The target was a YhcU family protein from Bacillaceae.

Target sequence: MKTVYAATEEQKQYIHSLIEQFYTCIFPKYFTDDEIETFQSLGVLQFEASTYDGTLKEAFTIISALQSLQAIIEFVSFHHRSAHYEQLFQRNIEQLEQHGISFPLTLEHFLHQRDEYVSMYMKPIHAWVM

Starting antibody Fv, numbered sequentially along each chain: VH: QVQLQESGPGLVKPSETLSLTCTVSGFSVGEKNWHWVRQAPGKGLEWLGVILYNGGTLYNTPFTSRLTISVDTSKNQFSLKLSSVTAADTAVYYCARLPLHESQHWGQGTLVTVSS VL: EIVLTQSPDFQSVTPKEKVTITCRASQSVYSFLHWYQQKPDQSPKLLIKHASTLESGIPSRFSGSGSGTDFTLTINSLEAEDAATYYCQQLYVFPYTFGQGTKLEIK

Modelled complex:
Amino acid sequence: MKTVYAATEEQKQYIHSLIEQFYTCIFPKYFTDDEIETFQSLGVLQFEASTYDGTLKEAFTIISALQSLQAIIEFVSFHHRSAHYEQLFQRNIEQLEQHGISFPLTLEHFLHQRDEYVSMYMKPIHAWVM
Amino acid sequence: QVQLQESGPGLVKPSETLSLTCTVSGFSVGEKNWHWVRQAPGKGLEWLGVILYNGGTLYNTPFTSRLTISVDTSKNQFSLKLSSVTAADTAVYYCARLPLHESQHWGQGTLVTVSS
Amino acid sequence: EIVLTQSPDFQSVTPKEKVTITCRASQSVYSFLHWYQQKPDQSPKLLIKHASTLESGIPSRFSGSGSGTDFTLTINSLEAEDAATYYCQQLYVFPYTFGQGTKLEIK
């Protein structure tokens, strides 16, 4: 019989820290403040540590999905479209939803905003010598 | 520049409906979230509720049966109605926009007294 | 509902002293906590947003710290104009809630 460990307090606090970073640093680039405030009212991207009864492995899955989404959004966006990262983005959203966590930024919305940014500020390499 | 101005009767009889209007300039009222907050004399601040840009409303638990918040886009106003008032509803009422990151906007407040 | 408890309720303080006001939440609000100043017959004025970010136009003698359930507003070198009532407010979940207030008087 395999022992199943509960999520640690450190894992639950880290989940909240990651969610807080989305609300404070990431979502303002994609949503109006009224939309972000409304996400609170709908329970979107929410996690209640005091009632969470998941396992250590489930909490790790949530952490991994949030970290991967953050990395894709913040660090991959400048260079090129990538089917790998687009598929990973979508899989991470699905992982969160399987654990009752809605994620408000769709792949489509992310890609639209990234393409607008790249078009406006990050020209092809030959433009950089200008 | 954004300005919020409360208006309405300063005196309301017990059991009647308290009705206030907040006139908004600088934003389209239908595109933002709008809050009502009150403060009884000598007491702290109490959040009453919000009307969201999508038309949804959320009310603080003690007020769910008595409070209505609505929007009038033609006048660029949002309103509060609180039914069945008692002396406990005597307070300064503020309208506000309370976004998570942008600057907040508050009205100057209007005192409503509930008295026979 | 998240209850915010401030301490102290009242404090009388000499100018230029350091003042510390605390706010404790009944459950974690992470960094979703604001501090307000309110003077008589005025609407509340935002001082500190998200626990520690100074609002534009607020003097640097005001600072905030904390996360989770325990938060502190600090006023370094108190000035006469700082006589007011101070409130914390959580904006993590609806219903938004406020602390009961801390009244500061200047000697």

All structures and binding outcomes here were predicted from modeled interfaces, and none was measured.

## Mutant 1: heavy N33H

Heavy N33H replaced a CDR-H1 asparagine that packed against target Asp34 and hydrogen-bonded to target Asp34, Glu37 and Thr38. The mutant was predicted to bind far worse than the starting design, which remained the baseline. No reliable pose emerged, but the histidine ring may have been too bulky for this polar network.

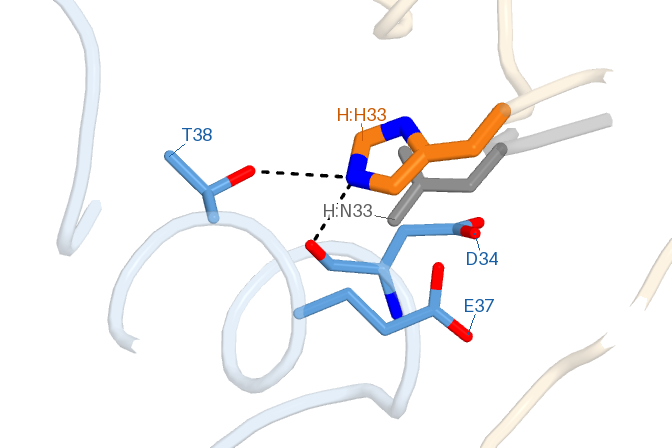
Heavy N33H near target Asp34, Glu37 and Thr38, with the old side chain gray, the new one orange and target residues blue. Here and below, any dashes link polar atoms that lie close in one sampled model; the description keeps to bonds found in a majority of the models.

## Mutant 2: light S31R

In CDR-L1, light S31R replaced a serine whose backbone and hydroxyl both hydrogen-bonded to target Glu20. The mutation was predicted to be neutral and was not kept. Arginine rested against Glu20 without forming a salt bridge, while light Gln27 gained a hydrogen bond to target Glu48. Gains and losses plausibly canceled.

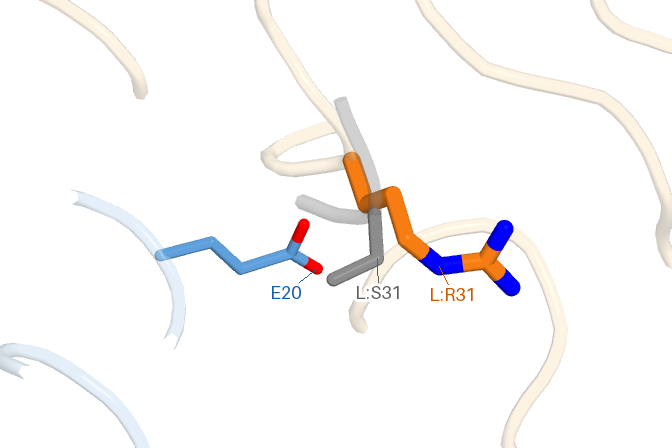
Light S31R beside target Glu20.

## Mutant 3: heavy L98V and L100F, light Y96F

In CDR-H3, heavy Leu98 had grazed target Glu37, and heavy Leu100 had packed against target Ile36, Glu37 and Gln40. Light Tyr96, in CDR-L3, had hydrogen-bonded to the same glutamate. The triple mutant ranked far lower and could not be placed with confidence. Crowding by heavy Phe100 or loss of the tyrosine hydroxyl could have contributed, but no mutation was isolated.

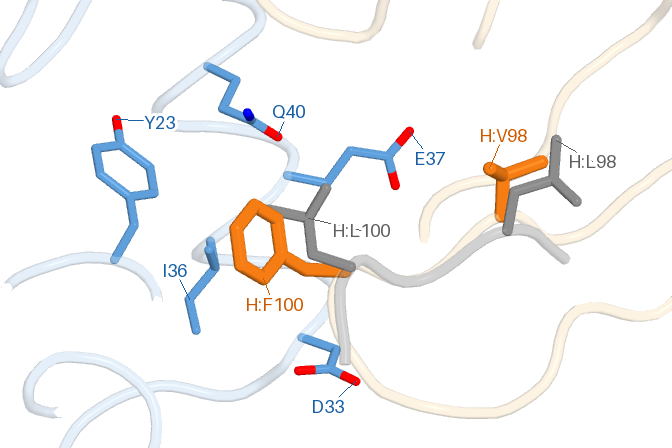
Heavy L100F and L98V with target Ile36, Glu37 and Gln40.

## Mutant 4: heavy G56K

Heavy G56K added a side chain at a CDR-H2 position that had no persistent target contact. The mutant was predicted to bind far better and became the baseline. Lysine hydrogen-bonded to the backbone of target Ser41, while heavy Asn33 traded its bond to target Thr38 for packing against target Glu37. A long, positive side chain probably suited this acidic target and the end of its helix, where backbone carbonyls tend to be exposed.

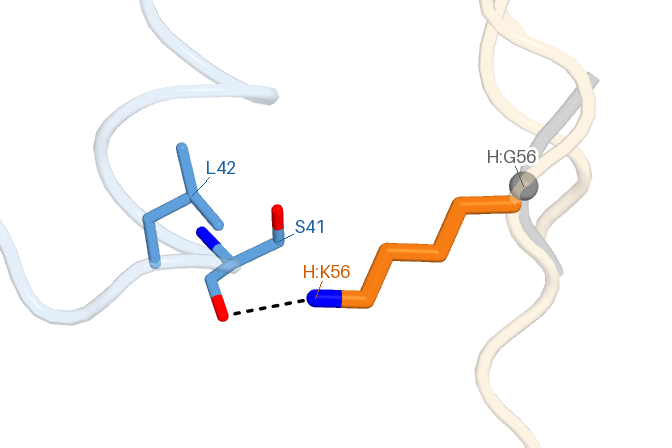
Heavy G56K near target Ser41 and Leu42, with the old binder laid onto the new pose.

## Mutant 5: heavy H101S

Heavy H101S shortened a CDR-H3 residue that packed against target Pro28 and Asp33 and hydrogen-bonded to the backbone of target Tyr23. This mutant underperformed the baseline in silico. Serine kept only the position's main-chain bond to Asp33, the pose shifted, and heavy Lys32 lost its salt bridge to target Asp34. The ring had probably anchored the loop in a way that new contacts elsewhere could not replace.

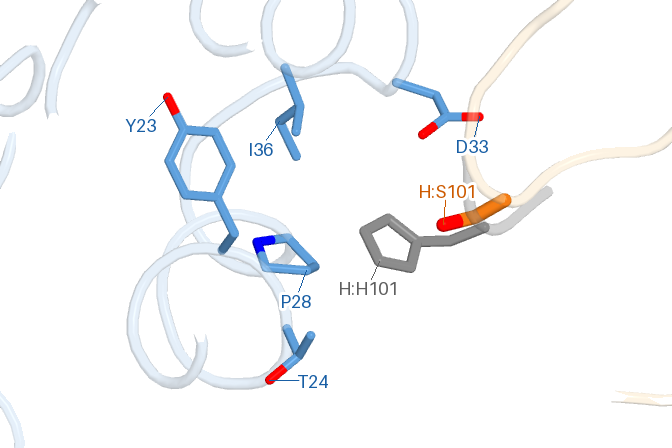
Heavy H101S with target Tyr23, Pro28 and Asp33.

## Mutant 6: heavy H101L, light S28T and S31K

Heavy His101 had bridged target Tyr23, Pro28 and Asp33, while light Ser28 and Ser31 had hydrogen-bonded to target His16 and Glu20, respectively. With all three replaced, the mutant was expected to be a much weaker binder. Heavy Leu101 held only Asp33, light Thr28 brushed target Glu48 and Ser50, and light Lys31 found no lasting partner. The heavy Lys32 salt bridge also disappeared, so accumulated polar losses were a likely cause.

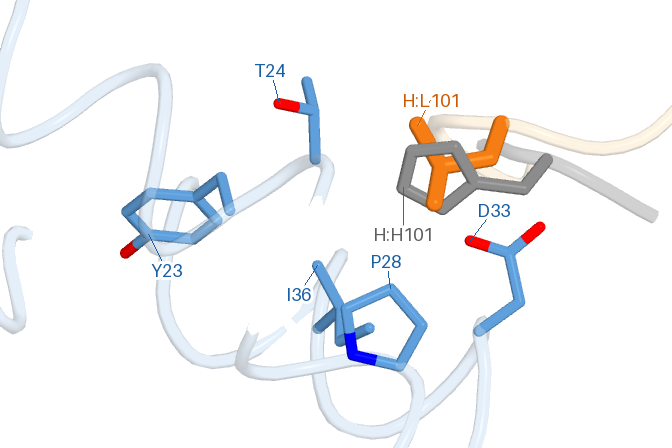
Heavy H101L with target Tyr23, Pro28 and Asp33.

## Mutant 7: heavy L52Y and L58V, light Y96A

In CDR-H2, heavy Leu52 had lightly touched target Thr38 and Ser41, and heavy Leu58 had grazed the latter. Light Tyr96 had hydrogen-bonded to target Glu37 and Gln40. The combination ranked lower. Heavy Tyr52 packed against Thr38 and Ser41 and hydrogen-bonded to Ser41, but heavy Val58 and light Ala96 made no stable contact. The losses apparently outweighed the new tyrosine's contacts, although individual effects remained unresolved.

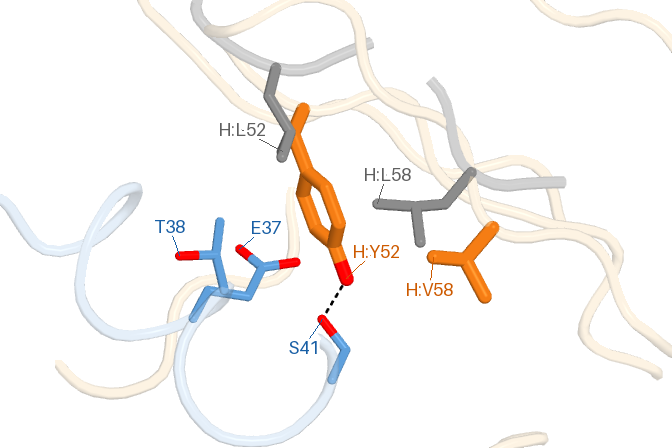
Heavy L52Y and L58V with target Glu37, Thr38 and Ser41.

## Mutant 8: heavy N33S and H101S, light Y30F

Heavy Asn33 had engaged target Asp34 and Glu37, and heavy His101 target Tyr23, Pro28 and Asp33. Light Tyr30, in CDR-L1, had lain against target His16, Ile19 and Glu20 and bonded to the backbone of target Phe47. Together the mutations were predicted to be deleterious. Both serines kept only main-chain hydrogen bonds, and light Phe30 retained just His16 and Ile19. Heavy H101S had ranked lower alone, so it may have explained much of the decline.

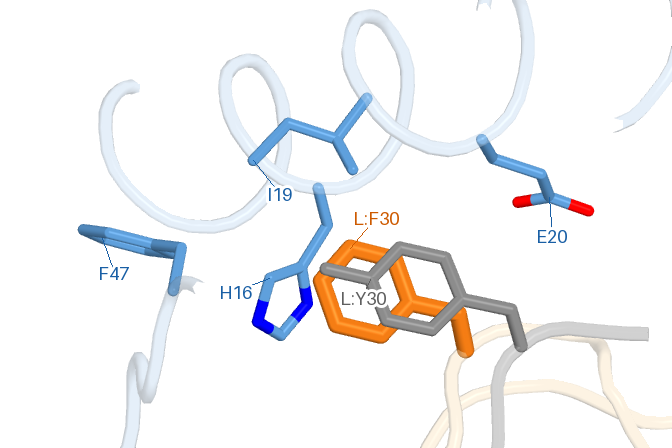
Light Y30F with target His16, Ile19, Glu20 and Phe47.

## Mutant 9: light Y96R

Light Y96R placed a positive charge where tyrosine had hydrogen-bonded to target Glu37 and Gln40. The mutant ranked about level with the baseline and was not carried forward. Arginine formed a salt bridge with Glu37 and kept a bond to Gln40. It seemingly did the tyrosine's job, with any benefit from charge perhaps offset by the cost of shedding water.

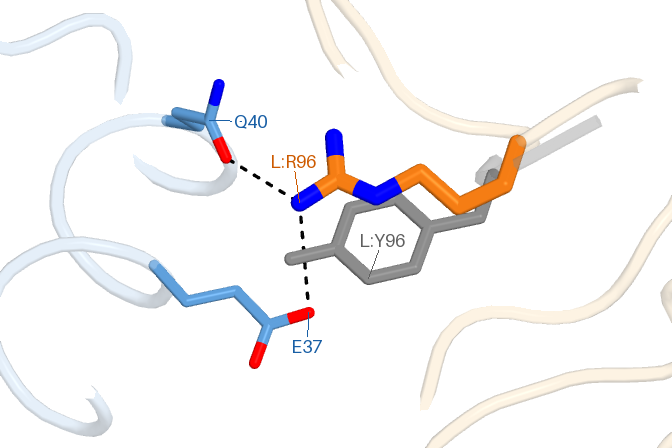
Light Y96R with target Glu37 and Gln40.

## Mutant 10: heavy N54E and E102D, light Y30L

Heavy Asn54, in CDR-H2, had touched target His126. Heavy Glu102, in CDR-H3, had bonded to target Asp33 while lying near the like charges of that residue and target Asp34. Light Tyr30 had contacted target His16, Ile19, Glu20 and Phe47. The mutant outperformed the baseline in silico and replaced it, carrying all three mutations forward.

Heavy Glu54 packed against and hydrogen-bonded to target Thr38, and heavy Lys56 added a bond to the side chain of target Ser41. Heavy Asp102 stayed on Asp33 but no longer approached Asp34, possibly easing repulsion. Light Leu30 packed against His16 and Glu20. This comparison alone could not apportion the credit.

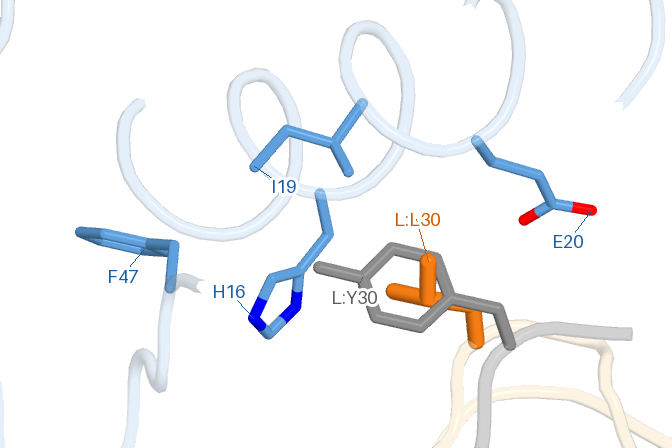
Light Y30L with target His16, Ile19, Glu20 and Phe47.

## Mutant 11: heavy E54N, K56L and D102Y

Heavy Glu54, Lys56 and Asp102 had hydrogen-bonded to target Thr38, Ser41 and Asp33, respectively. Replacing them was predicted to be strongly deleterious. Heavy Tyr102 kept the main-chain bond to Asp33 without the like charge, but heavy Asn54 and Leu56 only skimmed Thr38 and Ser41. Loss of the CDR-H2 hydrogen bonds was a plausible cause, consistent with the earlier effect of heavy G56K alone.

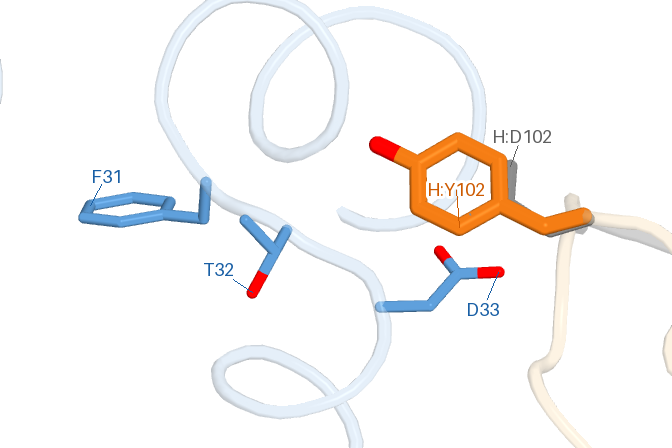
Heavy D102Y with target Phe31, Thr32 and Asp33.

## Mutant 12: heavy H101S and D102E, light L30Y

Heavy His101 had contacted target Tyr23, Thr24, Pro28 and Asp33, and heavy Asp102 had also rested on Asp33. Light Leu30 had packed against target His16 and Glu20. The mutant was predicted to bind far worse. Heavy Ser101 kept only its main-chain bond, while heavy Glu102 matched the aspartate's contacts. Light Tyr30 kept His16, left Glu20 and bonded to the backbone of target Ala49. Losing the histidine and the leucine could both have mattered.

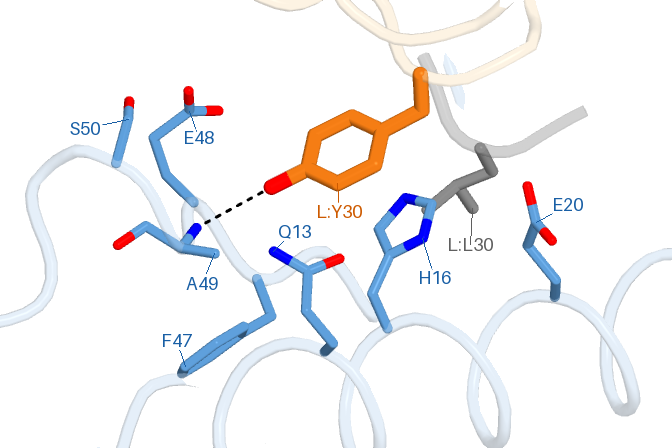
Light L30Y with target His16, Glu20 and the loop from Phe47 to Ser50.

## Mutant 13: light L30F, Y92F and V93A

Light Leu30 had sat against target His16 and Glu20. In CDR-L3, light Tyr92 had bonded to target Gln40 and the backbone of target Leu45, and light Val93 had packed against target Gln46. This combination ranked far lower. Light Phe30 added contact with target Ile19, but light Phe92 lost the Leu45 bond and light Ala93 scarcely reached the target. A looser hold on the target loop, a poorly fitting Phe30 ring, or both may have been responsible.

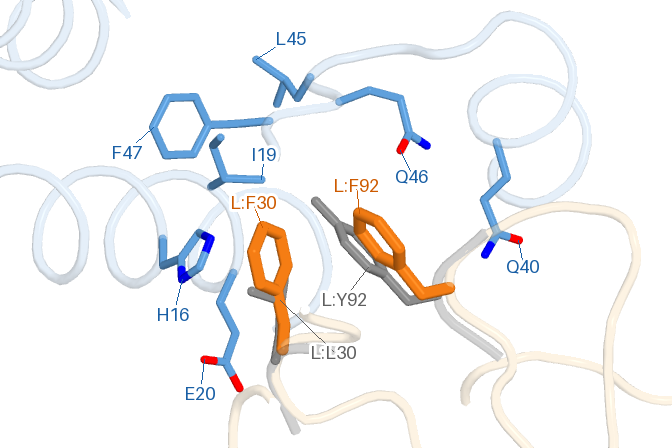
Light Y92F and L30F with target His16, Ile19, Glu20, Gln40 and Leu45.

## Mutant 14: light L30Y

Light L30Y alone restored the starting tyrosine where leucine had packed against target His16 and Glu20. The result was expected to be a much weaker binder. Tyrosine packed against and hydrogen-bonded to His16 but lost Glu20. Across the interface, heavy Glu54 lost its bond to target Thr38, and heavy Lys56 its bond to the side chain of target Ser41. This isolated a predicted preference for leucine in this baseline, perhaps because the larger ring disturbed how both chains sat.

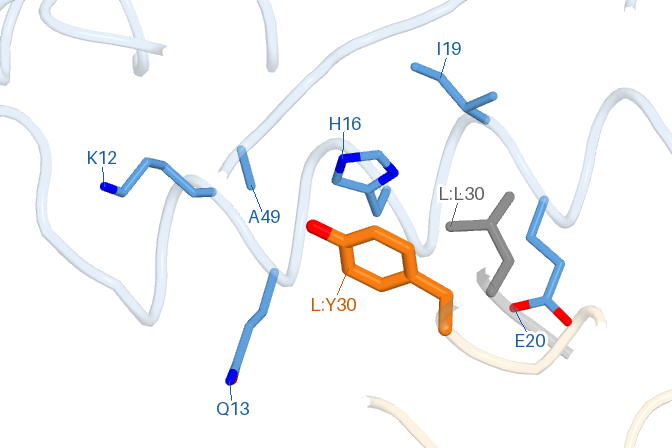
Light L30Y with target His16, Ile19, Glu20 and Ala49.

## Mutant 15: heavy N33R and D102T, light F94D

Heavy Asn33 had bonded to target Asp34 and Glu37, and heavy Asp102 to target Asp33. Light Phe94, in CDR-L3, had covered target Gln40 and Ser41. In silico, the mutant underperformed by a wide margin. Its pose was too uncertain for contacts to explain why. Arginine may have crowded the asparagine's site, and light Asp94 may have been repelled by the acidic surface.

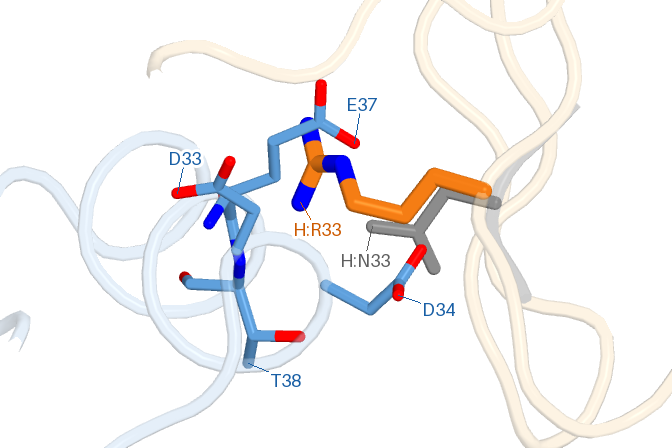
Heavy N33R laid onto the earlier design's pose, with target Asp33, Asp34, Glu37 and Thr38.

## What the predictions favored

The best design was mutant 10, carrying heavy N54E, G56K and E102D and light Y30L. It was predicted to bind far better than the start, with a confidently modeled interface.

Final sequence: VH: QVQLQESGPGLVKPSETLSLTCTVSGFSVGEKNWHWVRQAPGKGLEWLGVILYEGKTLYNTPFTSRLTISVDTSKNQFSLKLSSVTAADTAVYYCARLPLHDSQHWGQGTLVTVSS VL: EIVLTQSPDFQSVTPKEKVTITCRASQSVLSFLHWYQQKPDQSPKLLIKHASTLESGIPSRFSGSGSGTDFTLTINSLEAEDAATYYCQQLYVFPYTFGQGTKLEIK

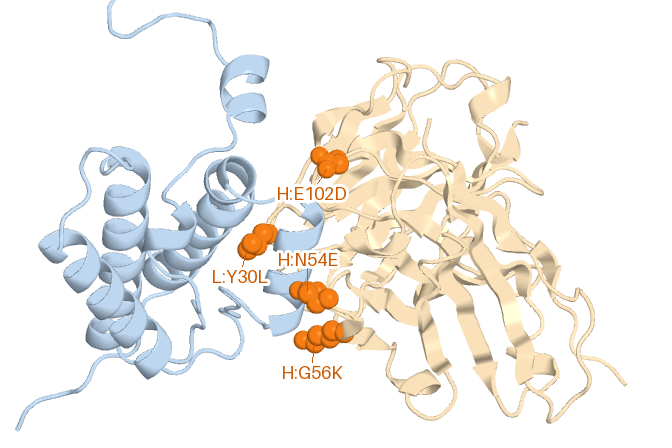
The final complex, with the target pale blue, the binder pale orange and side chains that differ from the start as orange spheres.

The predictions favored polar partners along the target's acidic helix. Heavy Lys32 and Arg97 paired with target Asp34, and heavy Asn33 and His35 bonded to target Glu37. Single mutations best supported a compact asparagine at heavy 33, a lysine at heavy 56 reaching target Ser41, a histidine at heavy 101 spanning target Tyr23 and Asp33, and leucine over tyrosine at light 30, against target His16 and Glu20.

Support for heavy Glu54 and Asp102, and for light Tyr92, Val93 and Phe94, came only from combined mutations. Light 96 accepted either tyrosine or arginine as a hydrogen-bond donor.

The predictions disfavored bulky residues at heavy 33, loss of the ring at heavy 101, and combinations that stripped hydrogen bonds from CDR-H2 or CDR-L3. Positive charge was not enough in itself, since arginine at light 31 or 96 brought no predicted gain even beside a target glutamate.